# Mutational analysis of a nanobody designed against FDXACB1

The target is human ferredoxin-fold anticodon-binding domain-containing protein 1 (FDXACB1).

Target sequence: LYPPCYVHDVSFWIDQKKGFDELEFHTVARAVSQDTIISIQFLSRFQHPKTQQVSLCYRLTYQTCDKALTQQQVASMQSQFRKEIQQHLYVIPR

Starting nanobody, numbered sequentially along the chain: QVQLQESGGGLVQPGGSLRLSCAASGFTFSSYAMYWVRQAPEKGLEWVSTINTGGDTIYYKDSVKGRFTVSRDNAKNTLYLQMNSLKPEDAAQYYCARDTYTYTYEGSVRTATWSFQYRGQGTQVTVSS

Modelled complex:
Amino acid sequence: LYPPCYVHDVSFWIDQKKGFDELEFHTVARAVSQDTIISIQFLSRFQHPKTQQVSLCYRLTYQTCDKALTQQQVASMQSQFRKEIQQHLYVIPR
Amino acid sequence: QVQLQESGGGLVQPGGSLRLSCAASGFTFSSYAMYWVRQAPEKGLEWVSTINTGGDTIYYKDSVKGRFTVSRDNAKNTLYLQMNSLKPEDAAQYYCARDTYTYTYEGSVRTATWSFQYRGQGTQVTVSS
């Protein structure tokens, strides 16, 4: 009666000079996942004490109402999402 | 108050083309990513395309890629969808939408959930059999 739900985290270093555009991050997530990500949770911000680099961590929840996703499909979407944010948001995945 | 009005739908033969327009008012159009979504009878809303604020980053649902082209004119507050090589499965009510996130907070953790609740009345696209 209810399809499975997949949860994956993504962490990345941001480019502090260019900044981080969270609205664009949400846009990319929805598009790459073909609208299967139903929520995005901001978990944490970490600033490295030596380098002052900032990383952000988000949790993505994948689920659809009309067909079951497989773990492989979600893994592919997550992999593509990591590539797209690197390209469009100038972040470095951790 | 957010207002979106779609137009340009109609009846077309398979392989035909239509151009949809969406007039926006009541918000700063150039500050929002915009979406095309569609709904066929007795089905849920289906995402079709996304265009960022500047019009330089565009995503399509895989089944329409290469056939549909989204564009925007921020000076005219208008979103467009050029639909070519239309197929019977493209028949649907088409909506333009502005994304909306609902935020809930638990300490420093925030959760965004979204919907296409800011959308117009839609315009019908029918592809003849």
């Amino acid at each position: 009666l209810y399809p499975p739900c997949y949860v994956h985290d993504v962490s990345f270093w941001i480019d502090q000079k260019k900044g981080f555009d969270e609205l664009e991050f949400h846009t990319v997530a929805r598009a790459v996942s073909q609208d299967t990500i139903i929520s995005i949770q901001f978990l944490s911000r970490f600033q490295h004490p030596k380098t002052q680099q900032v990383s952000l961590c988000y949790r993505l929840t994948y689920q659809t109402c009309d067909k079951a996703l497989t773990q492989q499909q979600v893994a592919s979407m997550q992999s593509q999402f990591r590539k797209e944010i690197q390209q469009h948001l100038y972040v470095i995945p951790r | 108050q957010v207002q979106l009005q779609e137009s340009g739908g109609g009846l077309v033969q398979p392989g035909g083309s239509l151009r949809l327009s969406c007039a926006a008012s009541g918000f700063t159009f150039s500050s929002y990513a915009m979406y095309w979504v569609r709904q066929a009878p007795e089905k849920g809303l289906e995402w079709v395309s996304t265009i960022n604020t500047g019009g330089d980053t565009i995503y399509y649902k895989d089944s329409v890629k290469g056939r549909f082209t989204v564009s925007r004119d921020n000076a005219k507050n208008t979103l467009y969808l050029q639909m070519n090589s239309l197929k019977p499965e493209d028949a649907a009510q088409y909506y333009c939408a502005r994304d909306t996130y609902t935020y809930t907070y638990e300490g420093s953790v925030r959760t965004a959930t979204w919907s296409f609740q800011y959308r117009g009345q839609g315009t019908q696209v029918t592809v003849s059999s």

Every structure and binding outcome here comes from computational prediction, not measurement.

## Trial 1. Y101L

Binder Y101, in CDR3, rests against H26 on a target helix. In essence, Y101L leaves predicted binding where it was, and the starting design remains the template.

L101 still meets target H26 and also reaches L23, while binder T111 loses its hydrogen bond to target Q41. An aliphatic side chain appears able to replace the ring's packing here, without net gain.

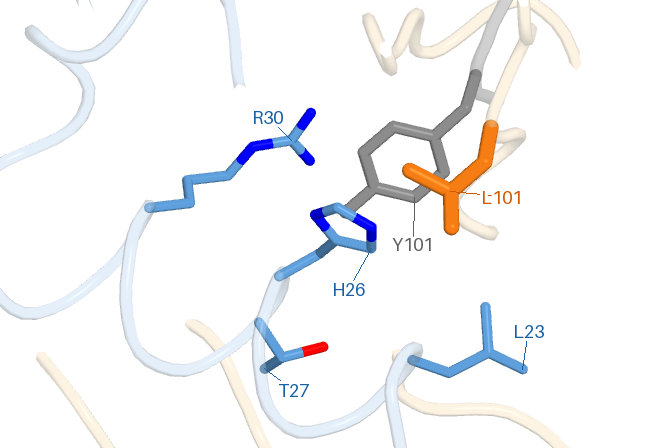
Y101L near target L23, H26, T27 and R30, with the old side chain gray, the new one orange and target residues blue. The close-ups each come from a single predicted structure, whose polar contacts are dashed; the description keeps to bonds found in a majority of the models.

## Trial 2. A112S

Binder A112, in CDR3, forms a main-chain hydrogen bond with I40 on a target strand. Applied to this binder, A112S is predicted to be neutral for binding, and it is not kept.

S112 preserves the backbone pairing, lies against target H26, and hydrogen-bonds to both H26 and the I40 backbone. Contacts also appear elsewhere, including a hydrogen bond from binder Y35 to target R30. The added polar interactions may only repay the cost of displacing water.

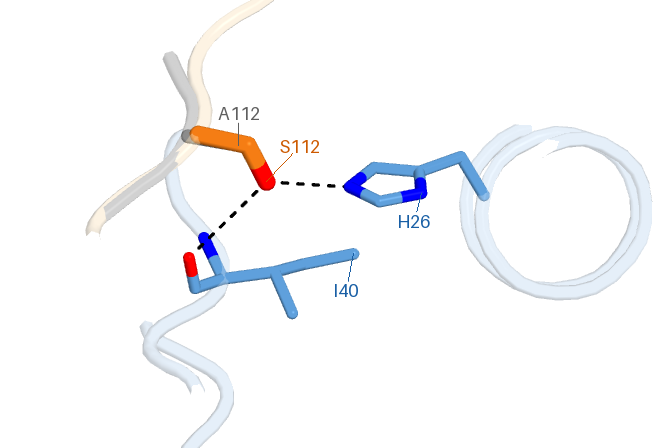
A112S beside target H26 and I40.

## Trial 3. T53S

Binder T53, in CDR2, has no persistent contact with the target. T53S yields a binder predicted to grip the target more firmly than the template does, and it becomes the new template.

S53 makes no lasting contact either, so the contacts do not explain the gain. Removing the methyl group might ease the conformation of the loop.

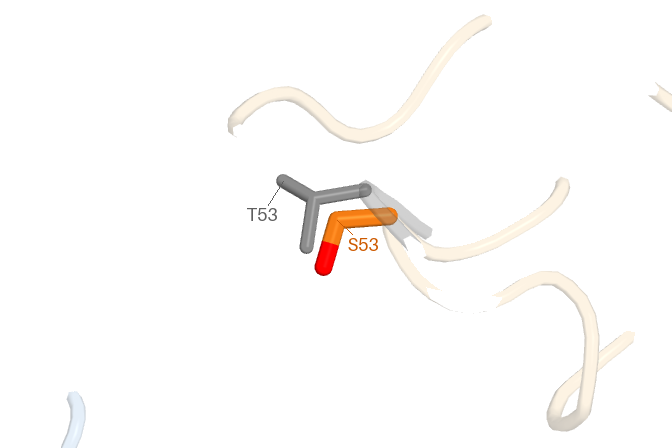
T53S, with no target residue close enough to be drawn.

## Trial 4. K61A, T100V and V109Y

Binder framework residue K61 grazes target Q34. In CDR3, T100 has no stable target partner, and V109 lies against Q41 and L43 on the target strand. Under K61A, T100V and V109Y, the interface is predicted to become far weaker, and the template is unchanged.

The complex cannot be modelled with confidence, so no new contacts can be assigned. Tyrosine may be too bulky for the site that valine occupies, but this trial does not separate the mutations.

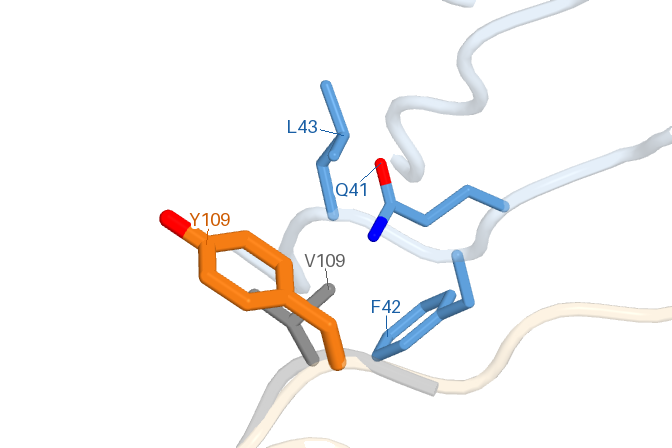
V109Y with target Q41, F42 and L43.

## Trial 5. T100V and F116Y

In binder CDR3, T100 lacks a steady contact, while F116 leans on target R30. For this binder, T100V with F116Y is predicted to help binding greatly, and both enter the template.

V100 likewise has no regular partner, whereas Y116 hydrogen-bonds to target R30 and D35. Tyrosine keeps the ring and adds a hydroxyl suited to these charged neighbours. That is a plausible source of the gain, although V100 could contribute by shaping the loop.

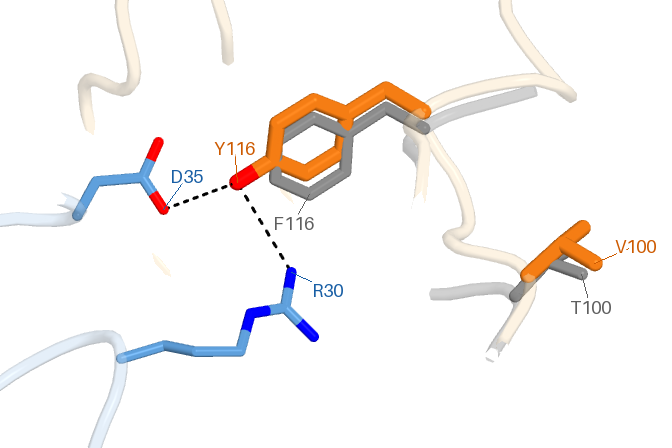
F116Y and T100V with target R30 and D35.

## Trial 6. D56S, K61A and A112S

Binder D56, in CDR2, does not consistently reach the target. K61 brushes target Q34, and A112 pairs with the backbone of target I40. When D56S, K61A and A112S are introduced, the predicted complex is about as tight as before, so the template stands.

S56 and A61 engage the target no more than their predecessors, and S112 again hydrogen-bonds to target H26. Binder N52 and T57 gain hydrogen bonds to target E24, but other contacts with target Q34, H26 and S39 lapse. These gains and losses may cancel.

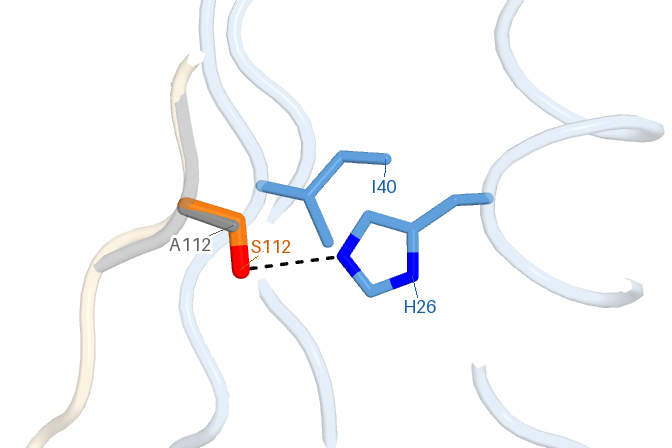
A112S with target H26 and I40.

## Trial 7. D99E, V109Q, T111K and A112Q

In binder CDR3, D99 forms a salt bridge with target R30. Along the target strand, binder V109 touches Q41 and L43, T111 hydrogen-bonds to Q41, and A112 pairs with I40. Overall, D99E, V109Q, T111K and A112Q push predicted binding sharply downward, and none is kept.

E99 retains the salt bridge, and Q112 keeps the backbone pairing while bonding to target H26. However, Q109 touches only target L43, and K111 merely skims the strand, without the bond to Q41. Long, flexible side chains probably fit this surface less well than short, β-branched ones, though no mutation is tested alone.

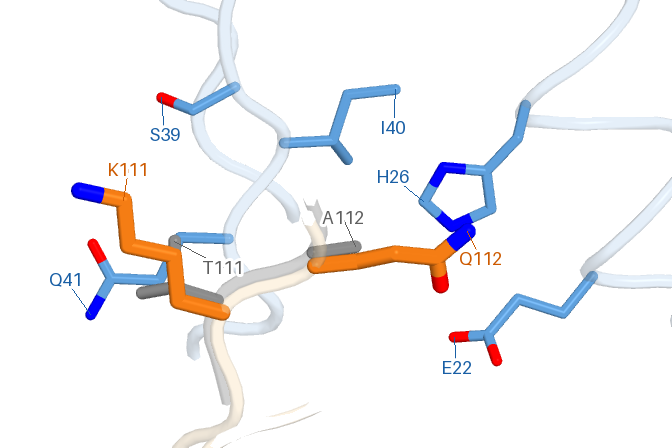
A112Q and T111K with target E22, H26, S39, I40 and Q41.

## Trial 8. Y103L, S108W, R110Y and T111V

Binder Y103 rests on target H26, and S108 lightly touches target F42 and L43. Binder R110 forms a salt bridge with target E22 and pairs with the F42 backbone, while T111 hydrogen-bonds to target Q41. Applied together, Y103L, S108W, R110Y and T111V are predicted to be highly detrimental to binding, and the template is retained.

L103 loses target H26, and W108 makes only glancing contact. Y110 keeps the backbone pairing but replaces the salt bridge with a hydrogen bond, and V111 has no hydroxyl to offer target Q41. The combined loss of charge pairing, hydrogen bonding and packing probably outweighs the packing gained elsewhere.

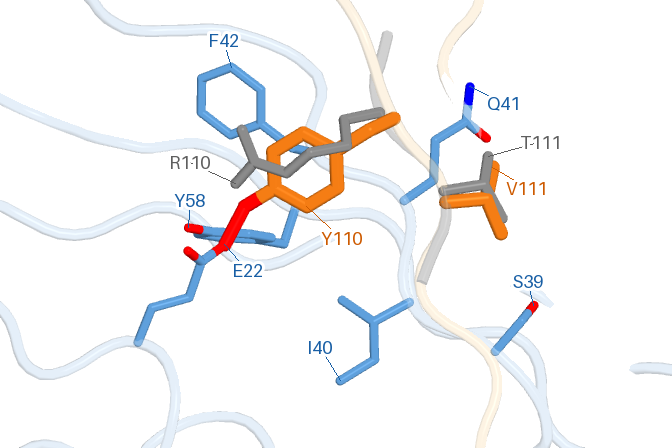
R110Y and T111V with target E22, S39, I40, Q41, F42 and Y58.

## Trial 9. S53R, D56S, T57I, I58T and K61A

In binder CDR2, T57 sits against target H88, while S53, D56 and I58 have no lasting contacts. Framework K61 grazes target Q34. Combining S53R, D56S, T57I, I58T and K61A yields a binder expected to grip slightly more firmly than the template, and all are carried forward.

R53 forms salt bridges with target D21 and E24, binder N52 hydrogen-bonds to E24, and I57 stays against target H88. The other mutated residues add no contacts. A positive charge plausibly suits this acidic patch, although its effect is not isolated. Lost hydrogen bonds, from binder D62 to target Q34 and from binder Y116 to target R30, may limit the gain.

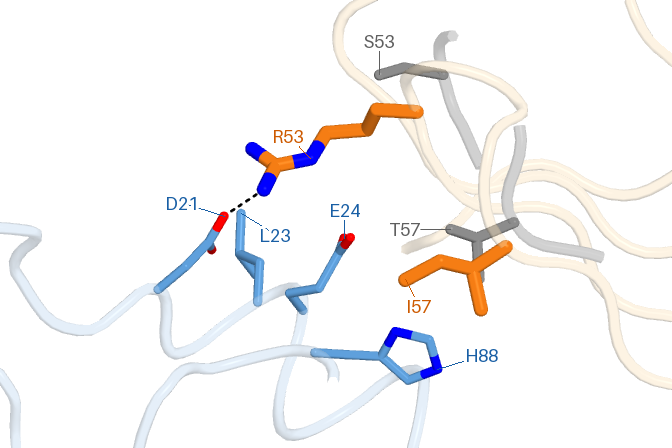
T57I and S53R with target D21, L23, E24 and H88.

## Trial 10. R53I, Y59V and W114V

Binder R53 pairs with target D21 and E24. Y59, in CDR2, covers target V28, A31, V32 and E84 and hydrogen-bonds to E84. W114, in CDR3, spans target R30 and I37 through I40. Under R53I, Y59V and W114V, the modelled interface becomes much weaker, and the set is discarded.

No reliable binding arrangement emerges. The mutations remove a charge and shrink broad aromatic side chains, which likely undermines several parts of the interface at once. Their separate shares cannot be read from this trial.

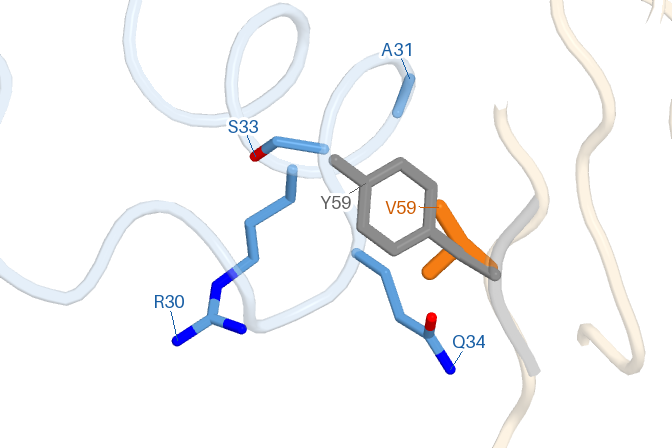
Y59V, with the old binder laid onto the new pose, near target R30, A31, S33 and Q34.

## Trial 11. V100I and E106T

Neither V100 nor E106, both in binder CDR3, contacts the target consistently. For this binder, V100I with E106T is computed to be binding-neutral, and the template does not change.

I100 and T106 find no stable partners either. These positions probably tolerate the mutations because neither directly supports the interface.

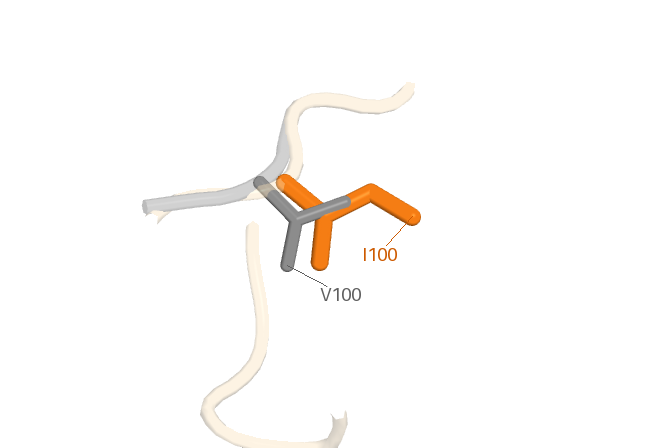
V100I, with no target residue near enough to be shown.

## Trial 12. R53K, V100I and E106T

Binder R53 forms salt bridges with target D21 and E24, while V100 and E106 lack steady contacts. When R53K, V100I and E106T are introduced, the predicted strength of the complex is essentially no different, and the template is kept.

K53 retains the bridge to target D21 but not to E24, and binder A33 now meets target T27. Lysine seems to provide enough charge complementarity without the broader bonding reach of arginine.

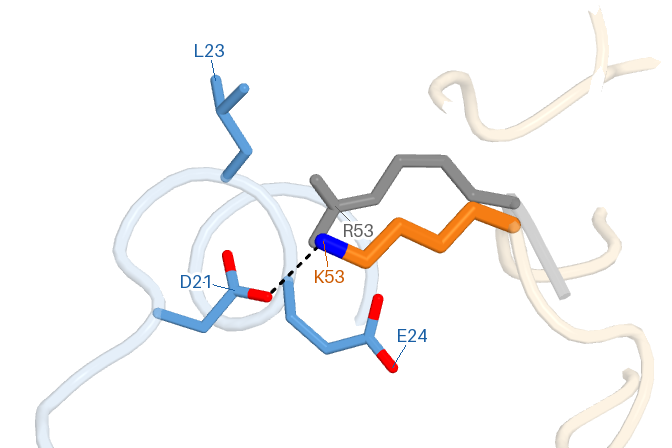
R53K with target D21, L23 and E24.

## Trial 13. R53K and E106T

Binder R53 again starts paired with target D21 and E24, and E106 has no regular partner. In effect, R53K with E106T moves predicted binding neither up nor down, leaving the template in place.

K53 again bridges only to target D21. Binder A33 and D99 gain packing against the target helix, while Y101 and Y103 lose some. The agreement with trial 12 suggests that valine and isoleucine serve about equally at binder position 100.

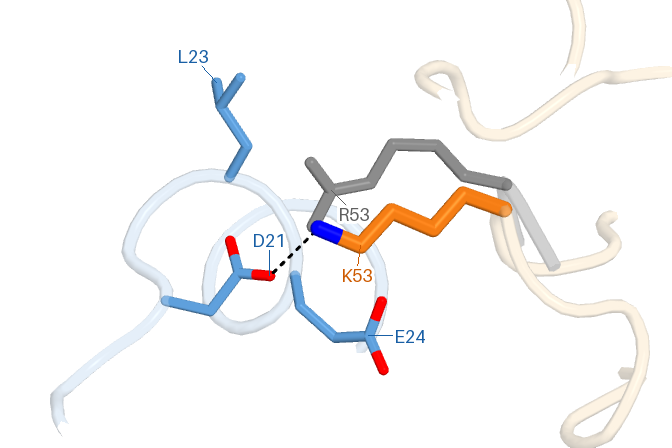
R53K beside target D21, L23 and E24.

## Trial 14. Y59V

Binder Y59 lies across target helix residues V28, A31, V32 and E84, with a hydrogen bond to E84. Applied alone, Y59V is predicted to be detrimental to binding, and it is not adopted.

V59 reaches only target A31. Contacts from binder W47, R53 and Y60 to target A31, E24 and Q34, respectively, also disappear. Valine is probably too short to cover the nonpolar patch, and its side chain cannot hydrogen-bond. The decline is smaller than in trial 10, suggesting that R53I, W114V or both added to that loss.

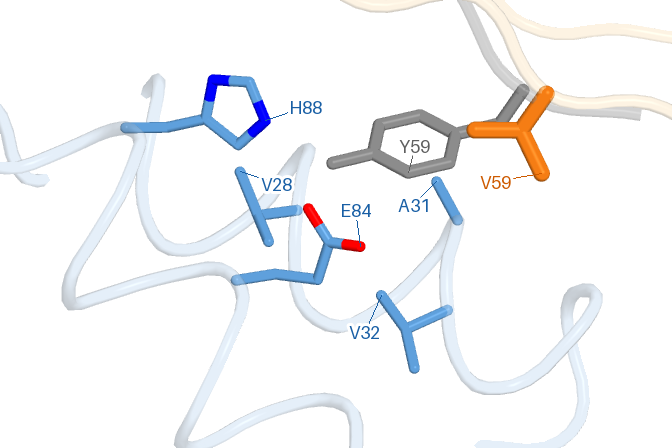
Y59V with target V28, A31, V32, E84 and H88.

## Final design and interface preferences

The best design is the template from trial 9, which is predicted to bind far better than the start and has a confidently modelled interface. It carries T53R (by way of serine), D56S, T57I, I58T, K61A, T100V and F116Y.

Final sequence: QVQLQESGGGLVQPGGSLRLSCAASGFTFSSYAMYWVRQAPEKGLEWVSTINRGGSITYYADSVKGRFTVSRDNAKNTLYLQMNSLKPEDAAQYYCARDVYTYTYEGSVRTATWSYQYRGQGTQVTVSS

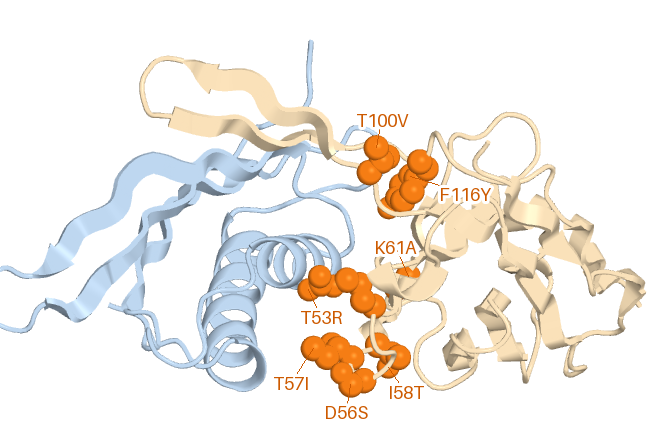
The whole final complex, with the target pale blue, the binder pale orange and side chains that differ from the start as orange spheres.

The predictions favor a CDR3 that pairs with the target strand through the backbones of binder residues 110 and 112. The preferred side chains there are compact V109, positive R110 facing target E22, and hydroxyl-bearing T111 facing target Q41, with alanine or serine at 112. Around target H26, R30 and D35, the favored binder combines acidic D99 with aromatic Y103, W114 and Y116, the last having arrived with V100 in the largest gain.

In CDR2, the predictions favor tyrosine at 59, which covers target V28, A31 and V32 while bonding to E84. More tentatively, they favor arginine or lysine at 53, beside target D21 and E24.

The changes to avoid are shrinking binder Y59 and, on the evidence of combined mutations only, shrinking W114, removing the charge at 110 or the hydroxyl at 111, and placing bulky or long side chains at 109 and 111. Extra hydrogen bonds from binder position 112 and modest mutations at 100 and 106 in the final template's loop offer little to pursue, as the variants tried bring no predicted gain.